User: Which surface of the UPF0102 protein Poras_0110, from Porphyromonas, does this 67-residue minibinder cover?

Target: MALANELGAAGEKAAQRYLLSRRIRILEVNWRDPLCEIDIIASDGRYLLIVEVKSRMEYTATSPLDAINVAKAHQMMLGGMRYAQRMRIDLPVRYDVVEALYCPASDLFEIKYHRGYFPAEEIALQEALPHGSAQP

Starting binder: MKSKEEKIERLKRRIKDIKEIILSIIDLIDEKGGDPELVEILKPIINELLSKYLILAIILQEMKEEQ

Backbone model:
Amino acid sequence: MALANELGAAGEKAAQRYLLSRRIRILEVNWRDPLCEIDIIASDGRYLLIVEVKSRMEYTATSPLDAINVAKAHQMMLGGMRYAQRMRIDLPVRYDVVEALYCPASDLFEIKYHRGYFPAEEIALQEALPHGSAQP
Amino acid sequence: MKSKEEKIERLKRRIKDIKEIILSIIDLIDEKGGDPELVEILKPIINELLSKYLILAIILQEMKEEQ
């Protein structure tokens, strides 16, 4: 139990470092409100990103889609709607998952980043993200 | 006869309408100071709306991918 908390906290920090290395600006960490709790709120300038971090030991990193259950999806969606409304952010919301795989042999995390883990109301052309810098 | 594009626009409008209802419920909770009893009453309604929102979003994504 204490070890699991340490893994979770370390995984969240690894996720933050990964997102920063991808030039994603972190807006909130562990954002809480009476209805929802969000691990990371961020933005890449095109989307408001609601990010859930899943920390796991190496040999369990192949967890299927059920790593994000319906209840968690609801919290992420609600958090995105509330945060965008409060902060008057006029960007489409995208729901992402970071898997932080802890590798005991190296004492490092391997990151798997899943963009758009479930549908958003406005899915911009996903294939435009790598080099799609076209203006509206 | 409705085109696929008209069906997509109608679906987008339904999704938007559900979002606005969810936001209105959130506003009510905020006006009442996040009252825990009110949250417990309204949370099942919010969750049902979020489930419908998600299902419609999945259907919308599938319709766009059929093109």
């Amino acid at each position: 139990m204490a070890l699991a908390n340490e893994l979770g906290a370390a995984g969240e920090k690894a996720a933050q470092r990964y997102l920063l290395s991808r030039r994603i600006r972190i807006l909130e960490v562990n954002w809480r409100d009476p209805l929802c709790e969000i691990d990371i709120i961020a933005s890449d300038g095109r989307y408001l990103l609601i990010v859930e971090v899943k920390s796991r030991m190496e040999y369990t990193a192949t967890s299927p889609l059920d790593a994000i259950n319906v209840a968690k999806a609801h919290q992420m969606m609600l958090g995105g709607m509330r945060y965008a409304q409060r902060m008057r952010i006029d960007l489409p919301v995208r729901y992402d998952v970071v898997e932080a795989l802890y590798c005991p042999a190296s004492d490092l995390f391997e990151i798997k980043y899943h963009r758009g883990y479930f549908p958003a109301e406005e899915i911009a052309l996903q294939e435009a993200l790598p080099h799609g810098s076209a203006q509206p | 006869m409705k085109s696929k594009e008209e069906k997509i626009e109608r679906l987008k409008r339904r999704i938007k309408d559900i979002k606005e209802i969810i936001l209105s419920i959130i506003d009510l909770i905020d006006e009442k100071g996040g009252d825990p009893e009110l949250v417990e009453i309204l949370k099942p309604i919010i969750n049902e709306l979020l489930s419908k929102y998600l299902i419609l979003a999945i259907i919308l994504q599938e319709m766009k991918e059929e093109q």

Reply: Its two helices lie across a target helix bearing His74, Met77, Leu78, Met81, Arg82 and Gln85, and reach Leu35 and the stretch from Phe118 to Ile123. All structures and outcomes here are computed predictions, with no binding measurements behind them. Each trial edits the binder and is compared with the baseline, the best design so far.

User: The first trial changes isoleucine 29 to methionine. In the first helix, Ile29 touches the target's Leu35.

Reply: The edit is predicted to be neutral. Methionine keeps that contact, so either hydrophobic shape seems adequate. The baseline stands.

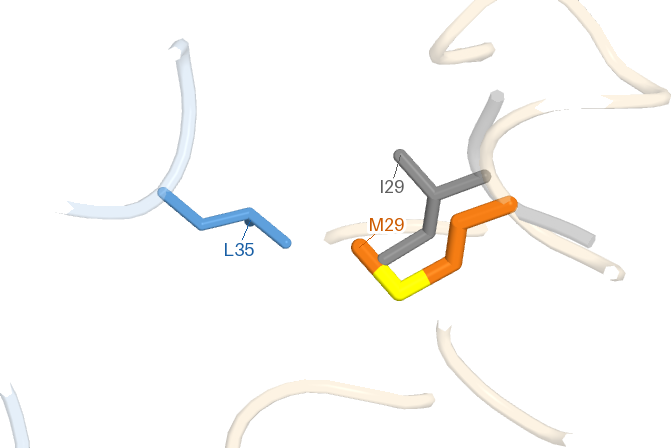
Isoleucine 29 to methionine beside Leu35, with the old side chain gray, the new one orange and the target blue. The close-ups each come from a single predicted structure, whose polar contacts are dashed; the text goes by what most predictions agree on, which may be fewer bonds.

User: What about glutamine 61 to aspartate? This second-helix residue rests against the target's Ile123.

Reply: The ranking hardly moves, and Gln61 stays. Aspartate meets the target's Pro119 instead, while binder Lys19 loses its salt bridge to Glu121, apparently at little net cost.

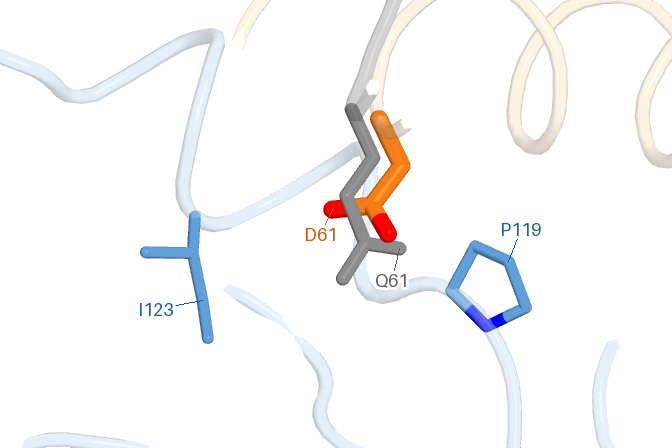
Glutamine 61 to aspartate, with the target's Pro119 and Ile123.

User: And isoleucine 22 to arginine, where the first helix meets the target's Met81?

Reply: The calculation strongly disfavors it and finds no reliable binding arrangement. A long, charged side chain probably suits this nonpolar patch poorly.

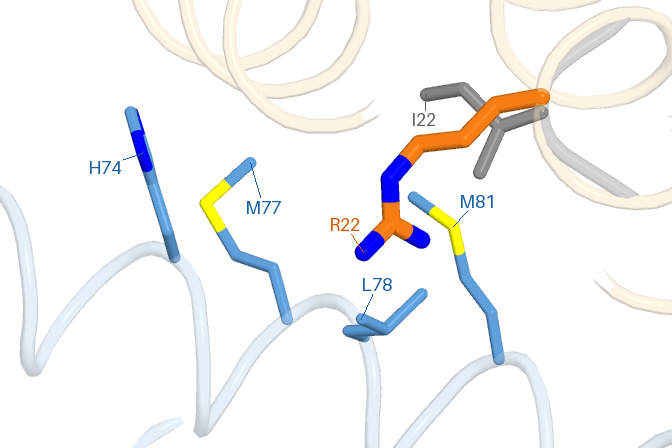
Isoleucine 22 to arginine, overlaid on the baseline pose near the target's His74, Met77, Leu78 and Met81.

User: Next come leucine 23 to histidine and valine 39 to methionine. Leu23 touches the target's Met81 and Gln85, and Val39 its Leu35.

Reply: Together they are predicted to be neutral and are not kept. Both retain their contacts, His23 adds a hydrogen bond to Gln85, and Met39 reaches the target's Pro34. Binder Tyr53 loses Met81, which may offset those gains.

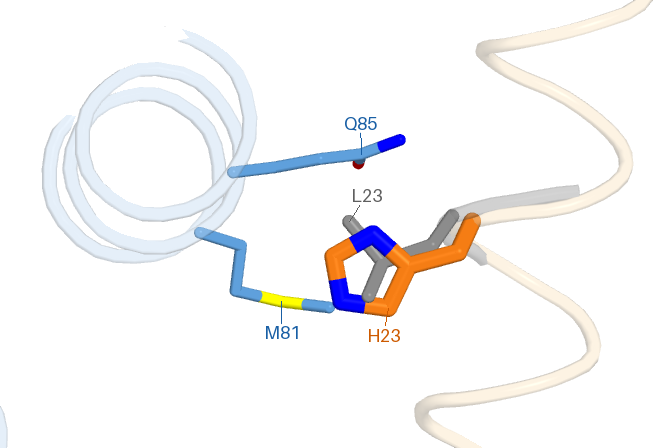
Leucine 23 to histidine, with the target's Met81 and Gln85.

User: How about aspartate 27 to serine with leucine 50 to alanine? Asp27 grazes the target's Gln85, while Leu50, in the second helix, lies against His74 and Met77.

Reply: The pair ranks worse, and its placement becomes uncertain. Removing leucine's hydrophobic bulk is a plausible cause, but the two effects cannot be separated.

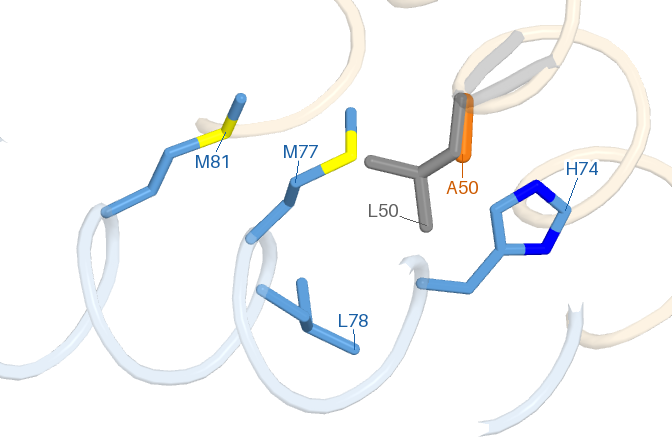
Leucine 50 to alanine, overlaid on the baseline pose near the target's His74, Met77, Leu78 and Met81.

User: What does isoleucine 58 to valine do? Ile58 contacts Pro119 in a target loop.

Reply: It leaves the ranking about level, so the baseline holds. Valine still reaches Pro119, suggesting the extra carbon matters little.

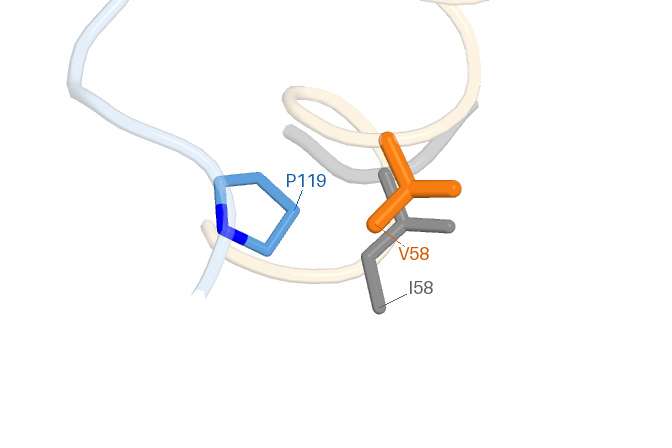
Isoleucine 58 to valine beside the target's Pro119.

User: Take leucine 50 to phenylalanine, again at the target's His74 and Met77.

Reply: This is predicted to be strongly deleterious, with no dependable pose. Both residues are hydrophobic, so the likely problem is fitting a rigid ring against the target helix.

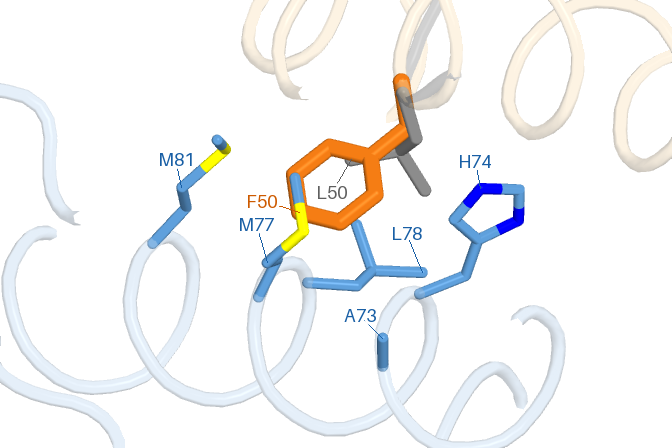
Leucine 50 to phenylalanine, overlaid on the baseline pose near the target's Ala73, His74, Met77, Leu78 and Met81.

User: And isoleucine 26 to tryptophan? Ile26, in the first helix, sits against the target's Leu78 and Arg82.

Reply: It ranks worse, and the model cannot place the binder with confidence. Tryptophan's fused rings may be too large for this space.

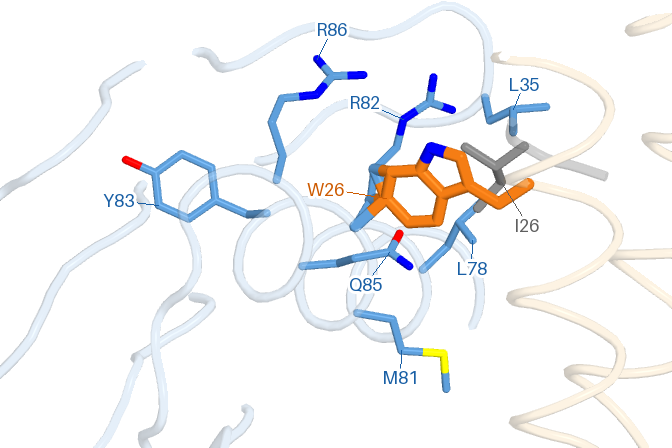
Isoleucine 26 to tryptophan, with surrounding target residues including Leu78, Met81 and Arg82.

User: What happens with isoleucine 22 to glutamate, facing the target's Met81?

Reply: It ranks far worse and yields no convincing complex. Since both charges are disfavored here, this position probably needs a nonpolar side chain.

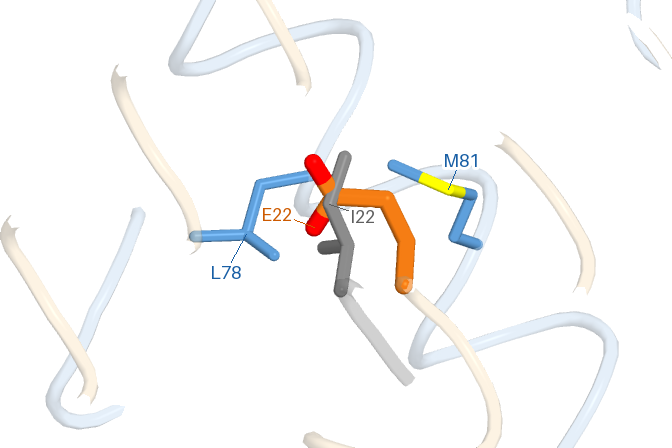
Isoleucine 22 to glutamate, with the target's Leu78 and Met81.

User: How does isoleucine 58 to glutamate fare against the target's Pro119?

Reply: It is predicted to be neutral, leaving the baseline unchanged. Glutamate keeps the contact, perhaps using its carbon stem while its charge stays in water.

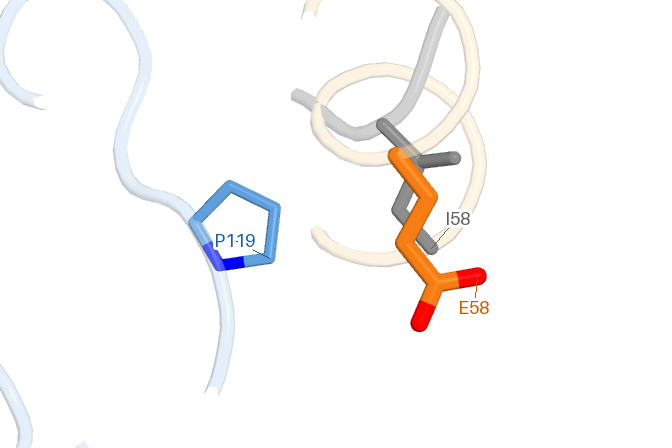
Isoleucine 58 to glutamate beside the target's Pro119.

User: Now lysine 43 to methionine with alanine 57 to leucine, both in the second helix. Lys43 has no consistent target contact, and Ala57 touches Pro119.

Reply: The calculation strongly favors the pair, which becomes the baseline. Met43 meets the target's Leu78, and Leu57 covers Pro119 and Ala120. Binder Lys12 and Leu60 also reach the target's Ala124, and binder Asn47 hydrogen-bonds to His74. Added hydrophobic packing may seat the binder more snugly, though neither edit can be credited alone.

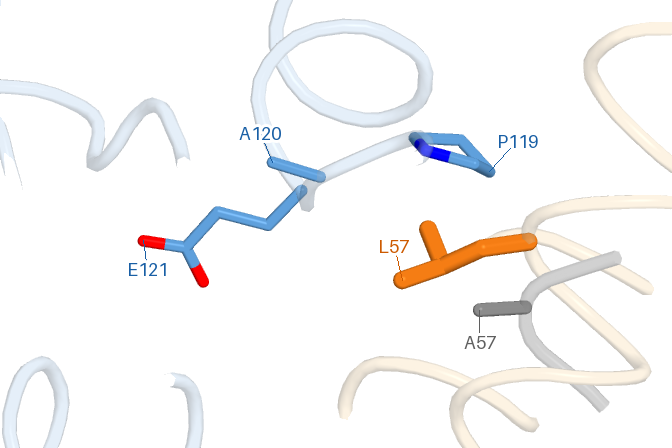
Alanine 57 to leucine, with the target's Pro119, Ala120 and Glu121.

User: What about serine 51 to threonine? Ser51 hydrogen-bonds to the target's His74 through both side chain and backbone.

Reply: The rank is much the same, and serine stays. Threonine's hydroxyl preserves the side-chain bond, which may suffice without the backbone one. Binder Met43 and Asn47 gain packing against Leu35 and His74 respectively, while binder Lys12 loses a salt bridge to Glu127.

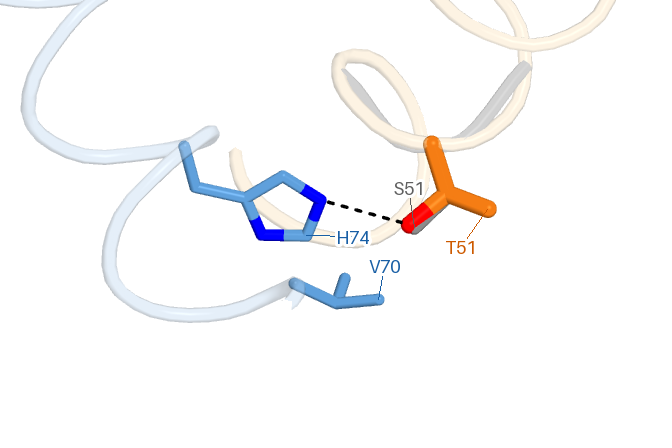
Serine 51 to threonine, with the target's Val70 and His74.

User: And lysine 64 to arginine? Near the binder's end, Lys64 hydrogen-bonds to the target's Gln126 and the backbone of Ile123.

Reply: This is predicted to be neutral and is not carried forward. Arginine keeps only the bond to Ile123, so the other seems dispensable.

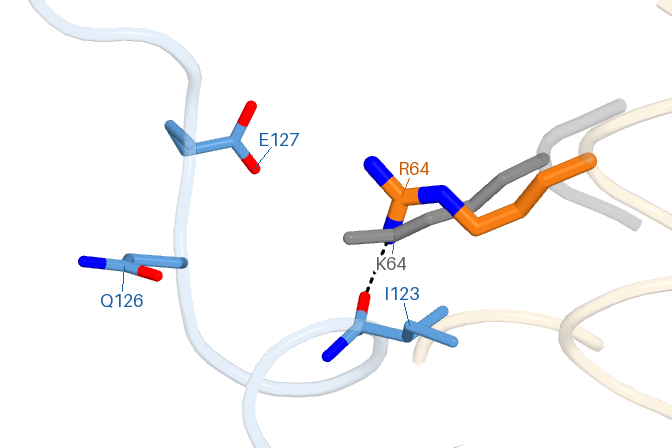
Lysine 64 to arginine, with the target's Ile123, Gln126 and Glu127.

User: Consider isoleucine 26 to phenylalanine, at the target's Leu78 and Arg82.

Reply: It is predicted to be beneficial and joins the baseline. The ring keeps both contacts and adds the target's Leu35, Met81 and Gln85. Binder Met43 gains Leu35, although binder Leu54 loses Phe118 and Pro119. A single ring seems to fill a space that isoleucine underfills and tryptophan overcrowds.

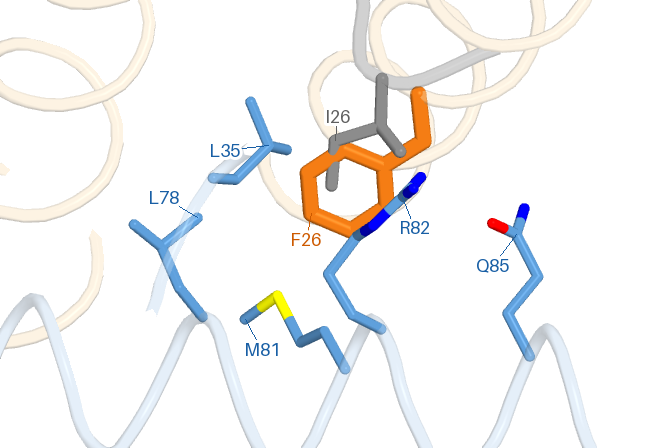
Isoleucine 26 to phenylalanine, with the target's Leu35, Leu78, Met81, Arg82 and Gln85.

User: What of lysine 16 to arginine with isoleucine 58 to phenylalanine? Lys16 has no regular target partner, and Ile58 touches Pro119.

Reply: They rank about level with the baseline, which stands. Arg16 hydrogen-bonds to the backbone of the target's Ala124, and Phe58 covers Phe118 and Pro119. Binder Leu54 also regains Phe118. The contacts do not explain why these additions bring no gain.

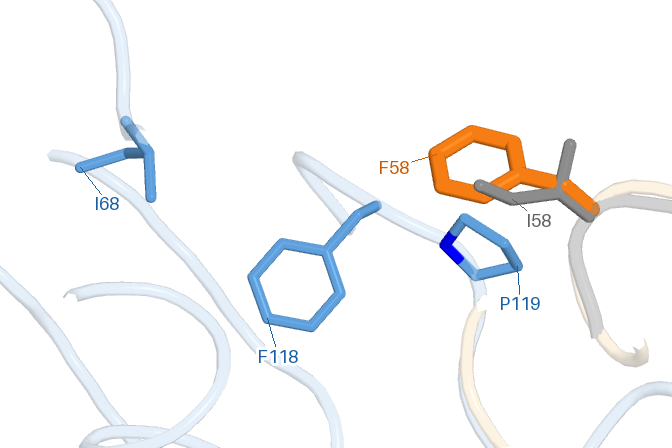
Isoleucine 58 to phenylalanine, with the target's Ile68, Phe118 and Pro119.

User: Suppose leucine 57 to tyrosine accompanies isoleucine 58 to phenylalanine. Leu57 now touches the target's Pro119, Ala120 and Ile123, and Ile58 its Pro119.

Reply: That combination is strongly disfavored. Tyr57 finds no stable contact, and Phe58 shifts to the target's Glu121. Binder Lys12 and Leu60 lose Ala124 and Ile123 respectively, and the Lys19 salt bridge breaks. Since Phe58 is tolerated alongside Arg16, the likelier cause is tyrosine's bulk, alone or beside the other ring.

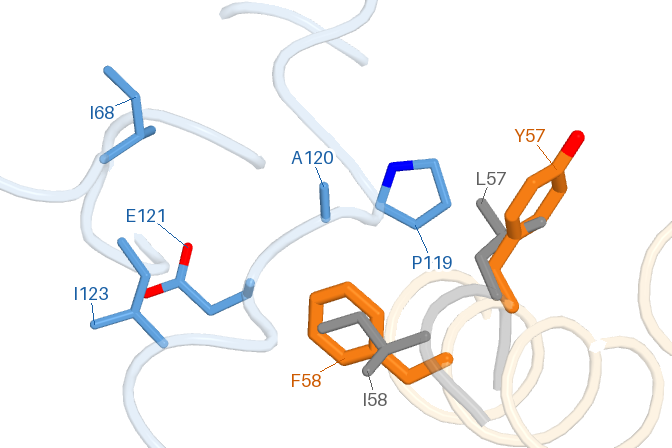
Leucine 57 to tyrosine and isoleucine 58 to phenylalanine, with the target's Pro119, Ala120, Glu121 and Ile123.

User: And aspartate 27 to asparagine with asparagine 47 to aspartate? These residues hydrogen-bond to the target's Gln85 and His74, respectively.

Reply: The exchange is predicted to be neutral and is not adopted. Both bonds persist, and binder Leu54 regains the target's Phe118. Hydrogen bonding may matter more than charge at these sites.

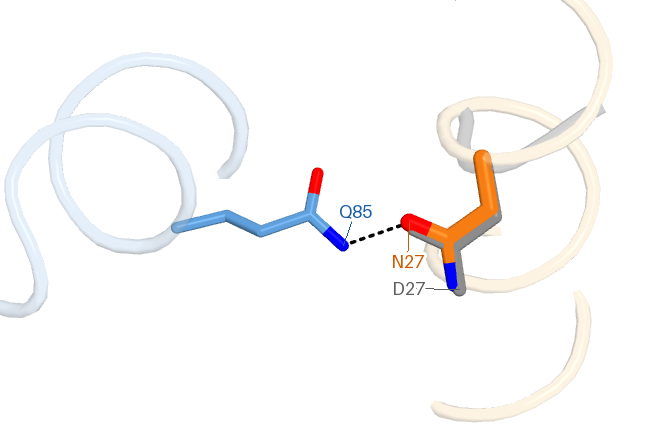
Aspartate 27 to asparagine beside the target's Gln85.

User: Which design is best overall, and what does this target want?

Reply: The best carries isoleucine 26 to phenylalanine, lysine 43 to methionine and alanine 57 to leucine. It ranks far better than the start, with a confidently predicted interface.

Final binder: MKSKEEKIERLKRRIKDIKEIILSIFDLIDEKGGDPELVEILMPIINELLSKYLILLIILQEMKEEQ

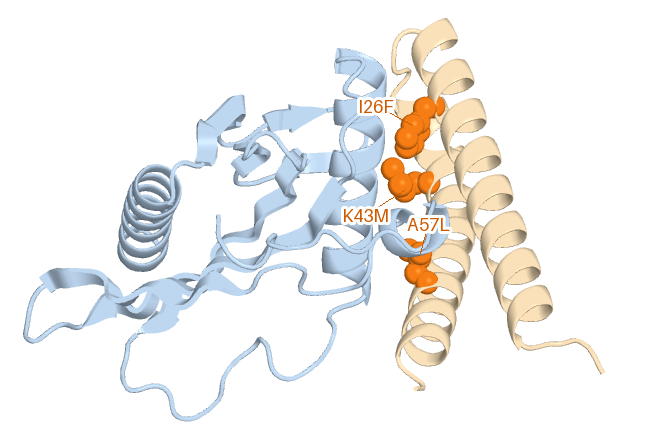
The final complex, with the target pale blue, the binder pale orange and the changed side chains as orange spheres.

The predictions favor a closely fitted hydrophobic center: binder Ile22 on the target's Met81, Leu50 against His74, Met77, Leu78 and Met81, and Phe26 spanning Leu35 and the target helix. As a pair, they also favor binder Met43, near Leu35, and Leu57, over Pro119, Ala120 and Ile123.

Around that center, binder positions 27, 47 and 51 keep their hydrogen bonds with similar polar side chains, and the binder's Lys19 and Asp30 form salt bridges with Glu121 and Arg82. Binder positions 29, 58, 61 and 64 tolerate the substitutions tried. The predictions disfavor either charge at 22, tryptophan at 26, phenylalanine at 50, and probably alanine at 50 and tyrosine at 57.